Interviewer: What is the target, and what is its site like?

Designer: It is an MmcQ-like protein from Clostridiaceae. The site spans strands and loops, mixing hydrophobic and charged side chains. All structures and binding effects here are computed, not measured.

Interviewer: The target's sequence is: MSENYRDMIIGHALSKKRAVSSFPFDDTTEVFKVSGRIFMLVNKEEPFEISLKCDPQRAVELRSMFGFIRPGYHLNKKHWITVAVEGSMGIGFYEELIDHSYQQVVNKLTKSEKDELRDTE

The starting design, a 67-residue minibinder, is: GATFNDLLNMIKSLEKSIAKGQELTSLNKAESIKNDFEAGDFSEKDKATIRKKFQEAKDKAYKRFLQ

Folding the sequences together gives this model.
């Protein structure tokens, strides 16, 4: 049931403008970036988990509402959440969280970085 | 290819860029270290040392950049 979710989540993240990914430290954690800034981490080992940047107030709300959402382990707990992809939610739930993370990162880019992002289509 | 000492120096350079908050530079340096380590031929003792130091740098990078 949820094996499509892994491919759909990764595909959705890479569909964001100028999103790229690589494995900078090992073969198990895929790091997704825009303008050189990280917006998503994927642990490919079980359980399938994604780590996303999140507005601090929203992060508190999400963690209170969903047991599968936790503060980002080894990440800034105020701004990052770790989401276990258990298949209890429709794919759109995860896609929206990815979009939110991407936007949080883009909002913090410098003017030069934002100009570069806009110019590359 | 990269020697054991080359990799240790590259990891030190990575740690300095992490401390400066240079996210893109740090991620690029990390990937270069990983690739050179994988391409190299090292003793098991040297591999263990490199892995440990690189893991420590990884932890520092995530702590620094995912604020």
């Amino acid at each position: 049931m949820s094996e499509n979710y892994r491919d759909m989540i990764i595909g959705h993240a890479l569909s964001k403008k100028r999103a790229v990914s690589s494995f900078p430290f090992d073969d198990t954690t895929e790091v997704f970036k825009v303008s050189g800034r990280i917006f998503m981490l994927v642990n490919k080992e079980e359980p399938f988990e994604i780590s996303l940047k999140c507005d601090p107030q929203r992060a508190v709300e999400l963690r209170s509402m969903f047991g599968f959402i936790r503060p980002g382990y080894h990440l800034n707990k105020k701004h990052w959440i770790t989401v276990a992809v258990e298949g209890s939610m429709g794919i759109g739930f995860y896609e929206e969280l990815i979009d939110h993370s991407y936007q949080q990162v883009v909002n913090k880019l410098t003017k030069s970085e934002k100009d570069e992002l806009r110019d590359t289509e | 290819g990269a020697t054991f000492n080359d990799l240790l120096n590259m990891i030190k350079s990575l740690e300095k860029s992490i401390a400066k908050g240079q996210e893109l530079t740090s991620l690029n340096k990390a990937e270069s270290i990983k690739n050179d380590f994988e391409a190299g031929d090292f003793s098991e003792k040297d591999k263990a040392t490199i892995r440990k130091k690189f893991q420590e740098a990884k932890d520092k990078a995530y702590k620094r950049f995912l604020q």

Assume A to F at position 61 is introduced into the binder. Is binding predicted to drop?

Designer: No, it's predicted to rise sharply. The starting design has no reliable placement, whereas F61, in helix 3, rests against target F25 and I38. The ring probably fills hydrophobic space that alanine cannot. This becomes the parent, the best design so far, on which trials build.

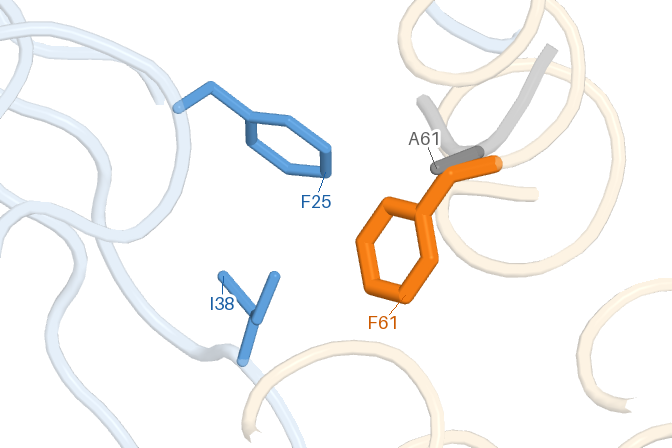
A to F at position 61, with the old side chain gray, the new one orange, and target F25 and I38 blue. These views use one predicted model apiece and draw its polar contacts as dashes; the text goes by what most predictions agree on, which may be fewer bonds.

Interviewer: Classify the effect of E to L at position 23: is binding increased, decreased or unchanged?

Designer: Decreased, by prediction, so the parent stays. E23, in helix 2, lies against target R37 and hydrogen-bonds to the backbone of target I38. Leucine cannot make that bond, and the binder docks differently, with L23 against target L41, H74 and L75.

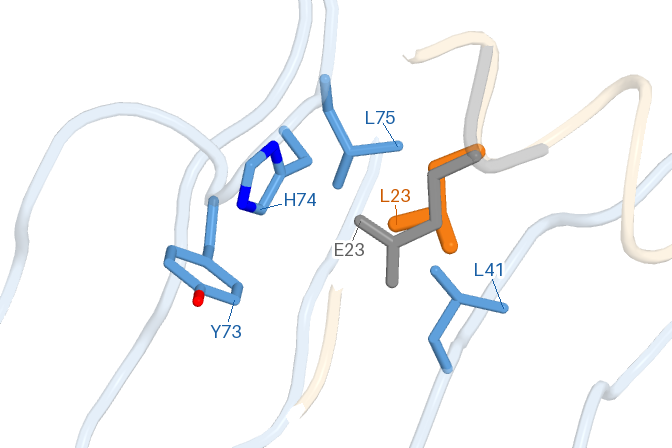
E to L at position 23, the old binder overlaid on the new pose, with target L41, Y73, H74 and L75.

Interviewer: Suppose we swap E to W at position 31 and K to R at position 58. An upgrade?

Designer: No, a large predicted downgrade, with no dependable docking. In the parent, E31 in helix 2 touches target P24 and shares a backbone hydrogen bond with it. K58 in helix 3 leans on target F25 and forms a salt bridge with target D26. Either swap could be responsible.

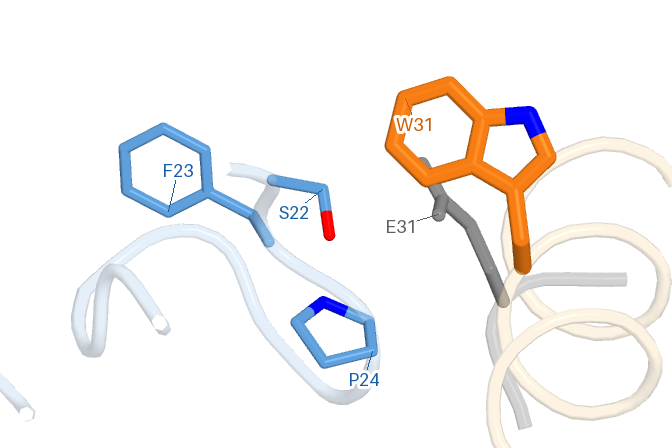
E to W at position 31, with target S22, F23 and P24.

Interviewer: Say we engineer F to S at position 61 and Q to M at position 67. Gain, loss or no real change?

Designer: A heavy predicted loss, and the placement becomes uncertain. Serine removes the ring that meets target F25 and I38, a plausible cause. But Q67, in the end loop, has a backbone hydrogen bond to target W80, and its swap may matter too.

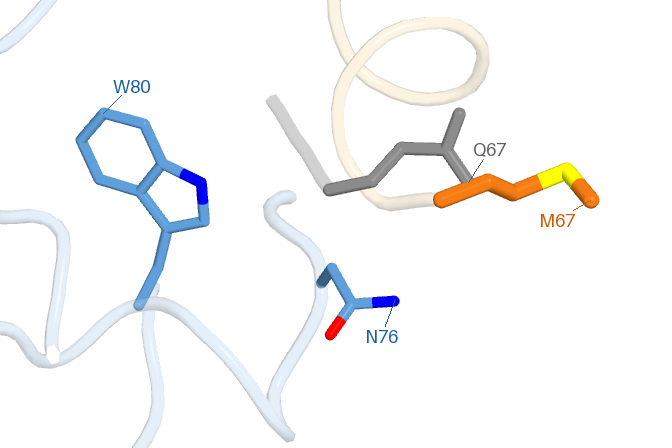
Q to M at position 67, overlaid on the parent's pose, with target N76 and W80.

Interviewer: What happens to binding with E to F at position 31?

Designer: It is predicted to fall steeply, leaving no convincing pose. E31 sits close against target P24, where a bulky ring may not fit.

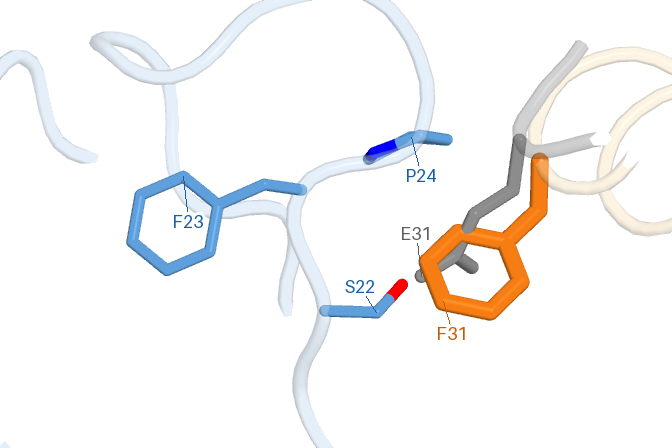
E to F at position 31, with target S22, F23 and P24.

Interviewer: Assume L to D at position 24 is introduced. Is binding predicted to drop?

Designer: No, it's predicted to rise. L24, in helix 2, touches only target G36. Aspartate keeps that contact and adds a salt bridge to target K33, which apparently outweighs binder L27 losing touch with that lysine. This is the new parent, carrying F61 and D24.

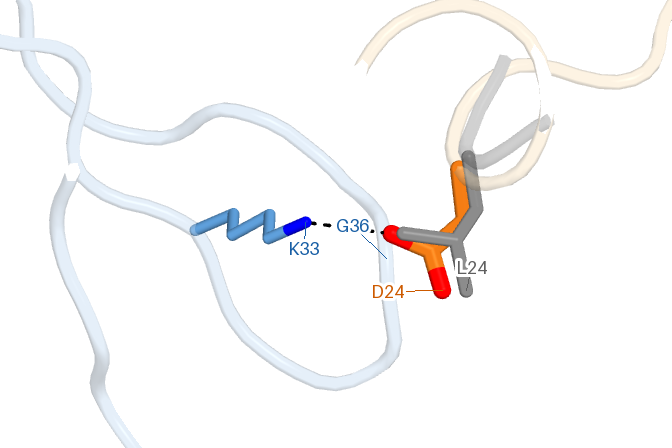
L to D at position 24, with target K33 and G36.

Interviewer: How would you classify T to I at position 49?

Designer: Predicted binding is essentially unchanged. Neither side chain at this helix 3 position contacts the target consistently, and the parent keeps threonine.

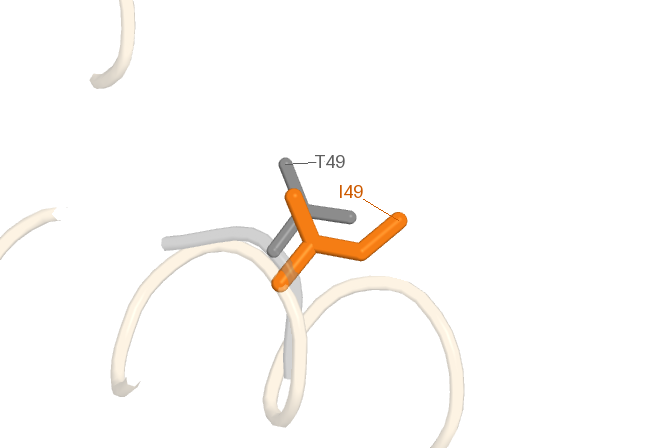
T to I at position 49, with no target residue near enough to draw.

Interviewer: Suppose someone swaps E to L at position 38 and K to P at position 58. Would that be an upgrade?

Designer: No, a major predicted downgrade, with no settled pose. E38, in helix 2, sits near the similarly negative target D27, so removing its charge might help. But proline removes the side chain that contacts target F25 and D26, and may distort helix 3. The two effects cannot be separated.

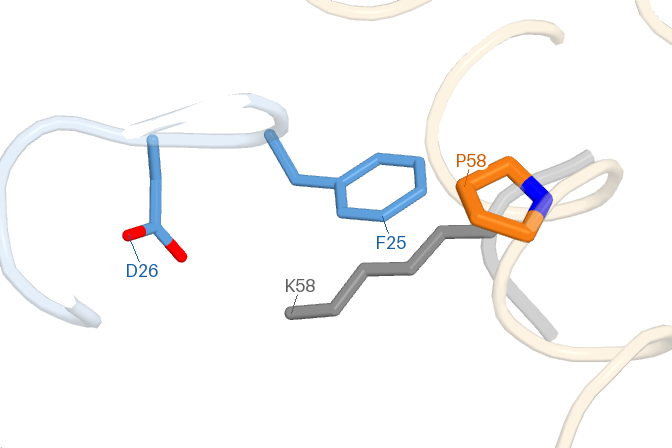
K to P at position 58, overlaid on the parent's pose, with target F25 and D26.

Interviewer: Say we engineer E to Q at position 23. Gain, loss or no real change?

Designer: No real change in predicted binding. Glutamine keeps both the contact with target R37 and the hydrogen bond to target I38's backbone, suggesting the negative charge is dispensable. The parent keeps E23.

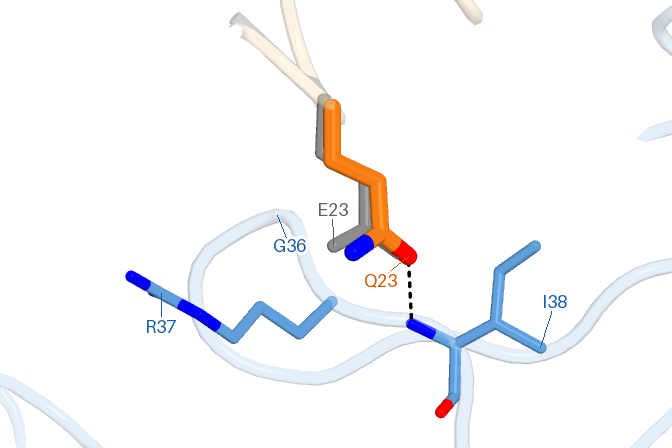
E to Q at position 23, with target G36, R37 and I38.

Interviewer: What happens with F to Y at position 61 plus L to R at position 66?

Designer: Predicted binding goes far down. L66, in the end loop, nestles among target I38, L41, L75 and W80, its backbone bonded to that of target N76. Arginine only grazes target L41, N43 and S51, while Y61 keeps target F25 but loses I38. The binder shifts: its L27 gains target F25 and V31, its E31 replaces D24 in pairing with target K33, and its E23 loses both contacts. A charge in a hydrophobic pocket is a likely cause, though neither swap is isolated.

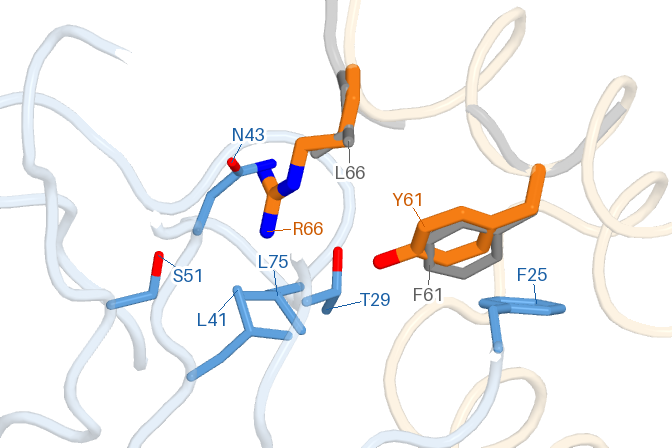
L to R at position 66 and F to Y at position 61, the old binder overlaid on the new pose, with target F25, T29, L41, N43, S51 and L75.

Interviewer: Assume E to K at position 23 is introduced. Is binding predicted to drop?

Designer: Yes, severely, and no reliable pose remains. Glutamate lies against target R37, so a lysine there probably brings two positive charges together.

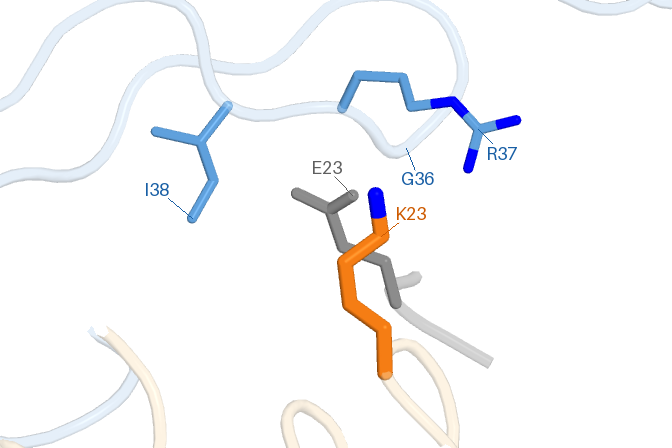
E to K at position 23, with target G36, R37 and I38.

Interviewer: Classify E to D at position 31 together with Q to Y at position 67.

Designer: Greatly decreased, by prediction. The shorter D31 keeps the backbone bond with target P24, but loses the packing there and a hydrogen bond that E31 makes to target S22 in this parent. Q67 rests on target N76, whereas tyrosine merely brushes target H74, L75 and N76. Both swaps may contribute.

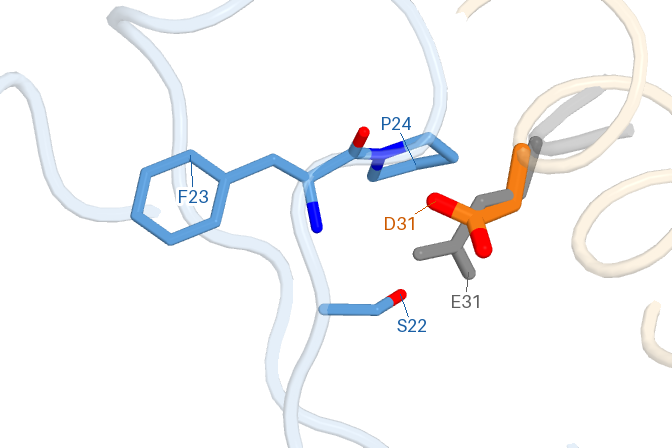
E to D at position 31, with target S22, F23 and P24.

Interviewer: Suppose we swap K to I at position 34. An upgrade?

Designer: No, a large predicted downgrade. K34, in helix 2, hydrogen-bonds to target F23's backbone, lies along target F25 and D26, and pairs with target D27. Isoleucine only skims target F23, P24 and F25, presumably lacking the reach and charge this acidic loop suits. Binder L27 gains contact with target F25, but that does not compensate.

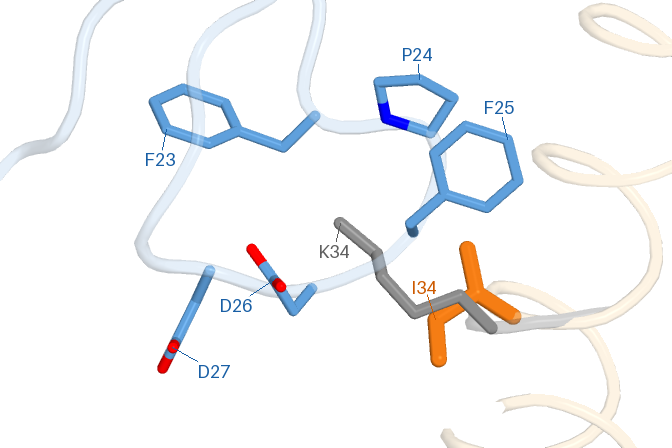
K to I at position 34, with target F23, P24, F25, D26 and D27.

Interviewer: Say we engineer A to P at position 30. Gain, loss or no real change?

Designer: A large predicted loss, with no trustworthy placement. A30, in helix 2, sits against target P24 and F25. Proline lacks the backbone hydrogen a helix needs and may bend this stretch.

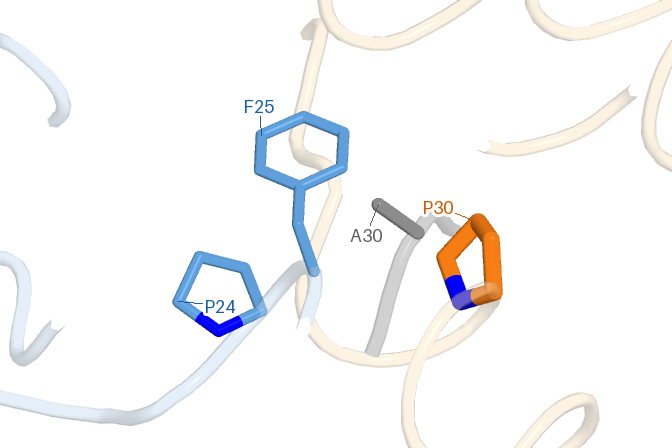
A to P at position 30, overlaid on the parent's pose, with target P24 and F25.

Interviewer: What happens with A to K at position 30?

Designer: Predicted binding falls steeply, again without a clear pose. Lysine suits helices, so helix disruption is unlikely to explain both results. The space against target P24 and F25 probably calls for something small and nonpolar.

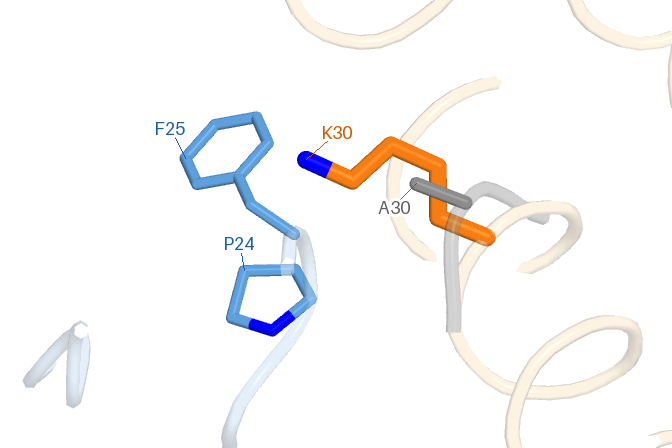
A to K at position 30, with target P24 and F25.

Interviewer: Assume E to R at position 23 is introduced. Is binding predicted to drop?

Designer: Yes, by a lot. Arginine trades the hydrogen bond to target I38 for one to target G36's backbone, and puts its charge beside target R37, suggesting repulsion, as with lysine. Binder D24 loses target K33 and G36, and binder L27 loses target I38. New contacts from binder Y62 to target L41 and binder Q67 to target K53 do not make up for it.

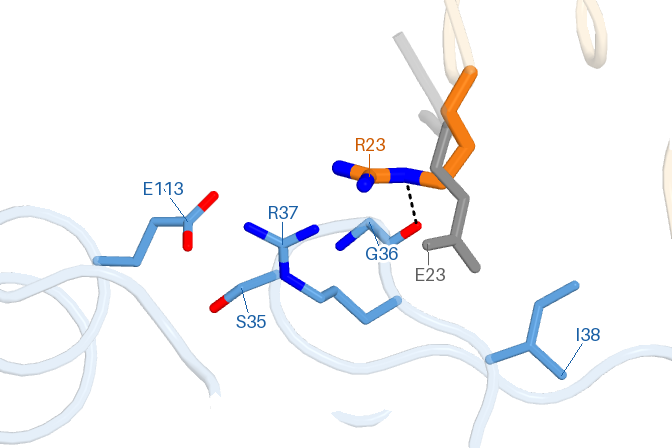
E to R at position 23, with target S35, G36, R37, I38 and E113.

Interviewer: Classify E to L at position 23 together with Q to N at position 55.

Designer: Increased, by prediction, and both swaps are kept. L23 gives up glutamate's hydrogen bond but lies against target K33, G36, R37 and I38. Binder L27 regains target K33 and binder Y62 gains target L41, while binder D24, L27 and E31 lose their packing against target G36, I38 and P24 respectively. Position 55, in helix 3, has no consistent contact before or after. Leucine fares worse in the earlier parent, which lacks D24, so perhaps that residue's salt bridge holds a pose in which leucine fits. A contribution from N55 cannot be excluded.

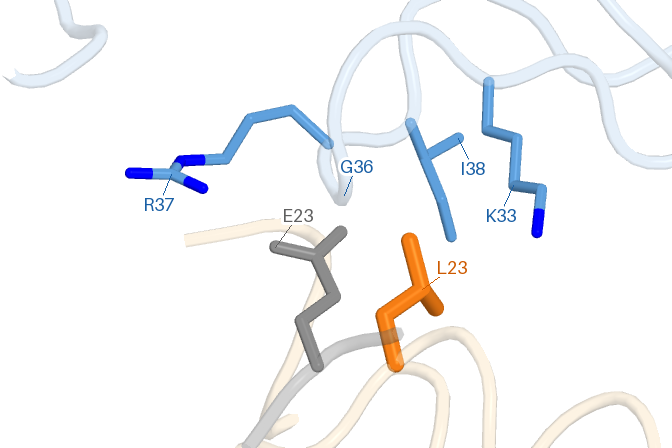
E to L at position 23, with target K33, G36, R37 and I38.

Interviewer: Which design is best overall?

Designer: The one carrying F61, D24, L23 and N55. It is predicted to bind far better than the start, with a confidently modelled interface. Its sequence is: GATFNDLLNMIKSLEKSIAKGQLDTSLNKAESIKNDFEAGDFSEKDKATIRKKFNEAKDKFYKRFLQ

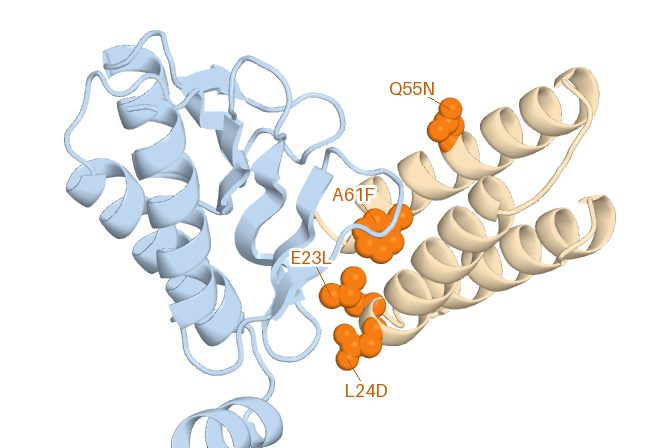
The final complex, target pale blue and binder pale orange, with side chains that differ from the start as orange spheres.

Interviewer: So what does this target want from a binder?

Designer: The predictions favor hydrophobic cover for two neighboring patches. Target F25 is surrounded by binder A30, K34, F54, K58 and F61, whose ring also reaches target I38. Binder L66 occupies the pocket of target I38, L41, L75 and W80, with binder Y62 alongside.

Along helix 2, they favor a small alanine at 30, glutamate at 31, a long, positive lysine at 34, and aspartate at 24 to pair with target K33. Position 23 accepts glutamate or glutamine, and leucine in the company of D24 and N55.

They disfavor positive charge at 23, aromatic rings at 31, proline or lysine at 30, and isoleucine at 34. Proline at 58, serine or tyrosine at 61 and arginine at 66 also look worth avoiding, though that evidence comes only from paired swaps.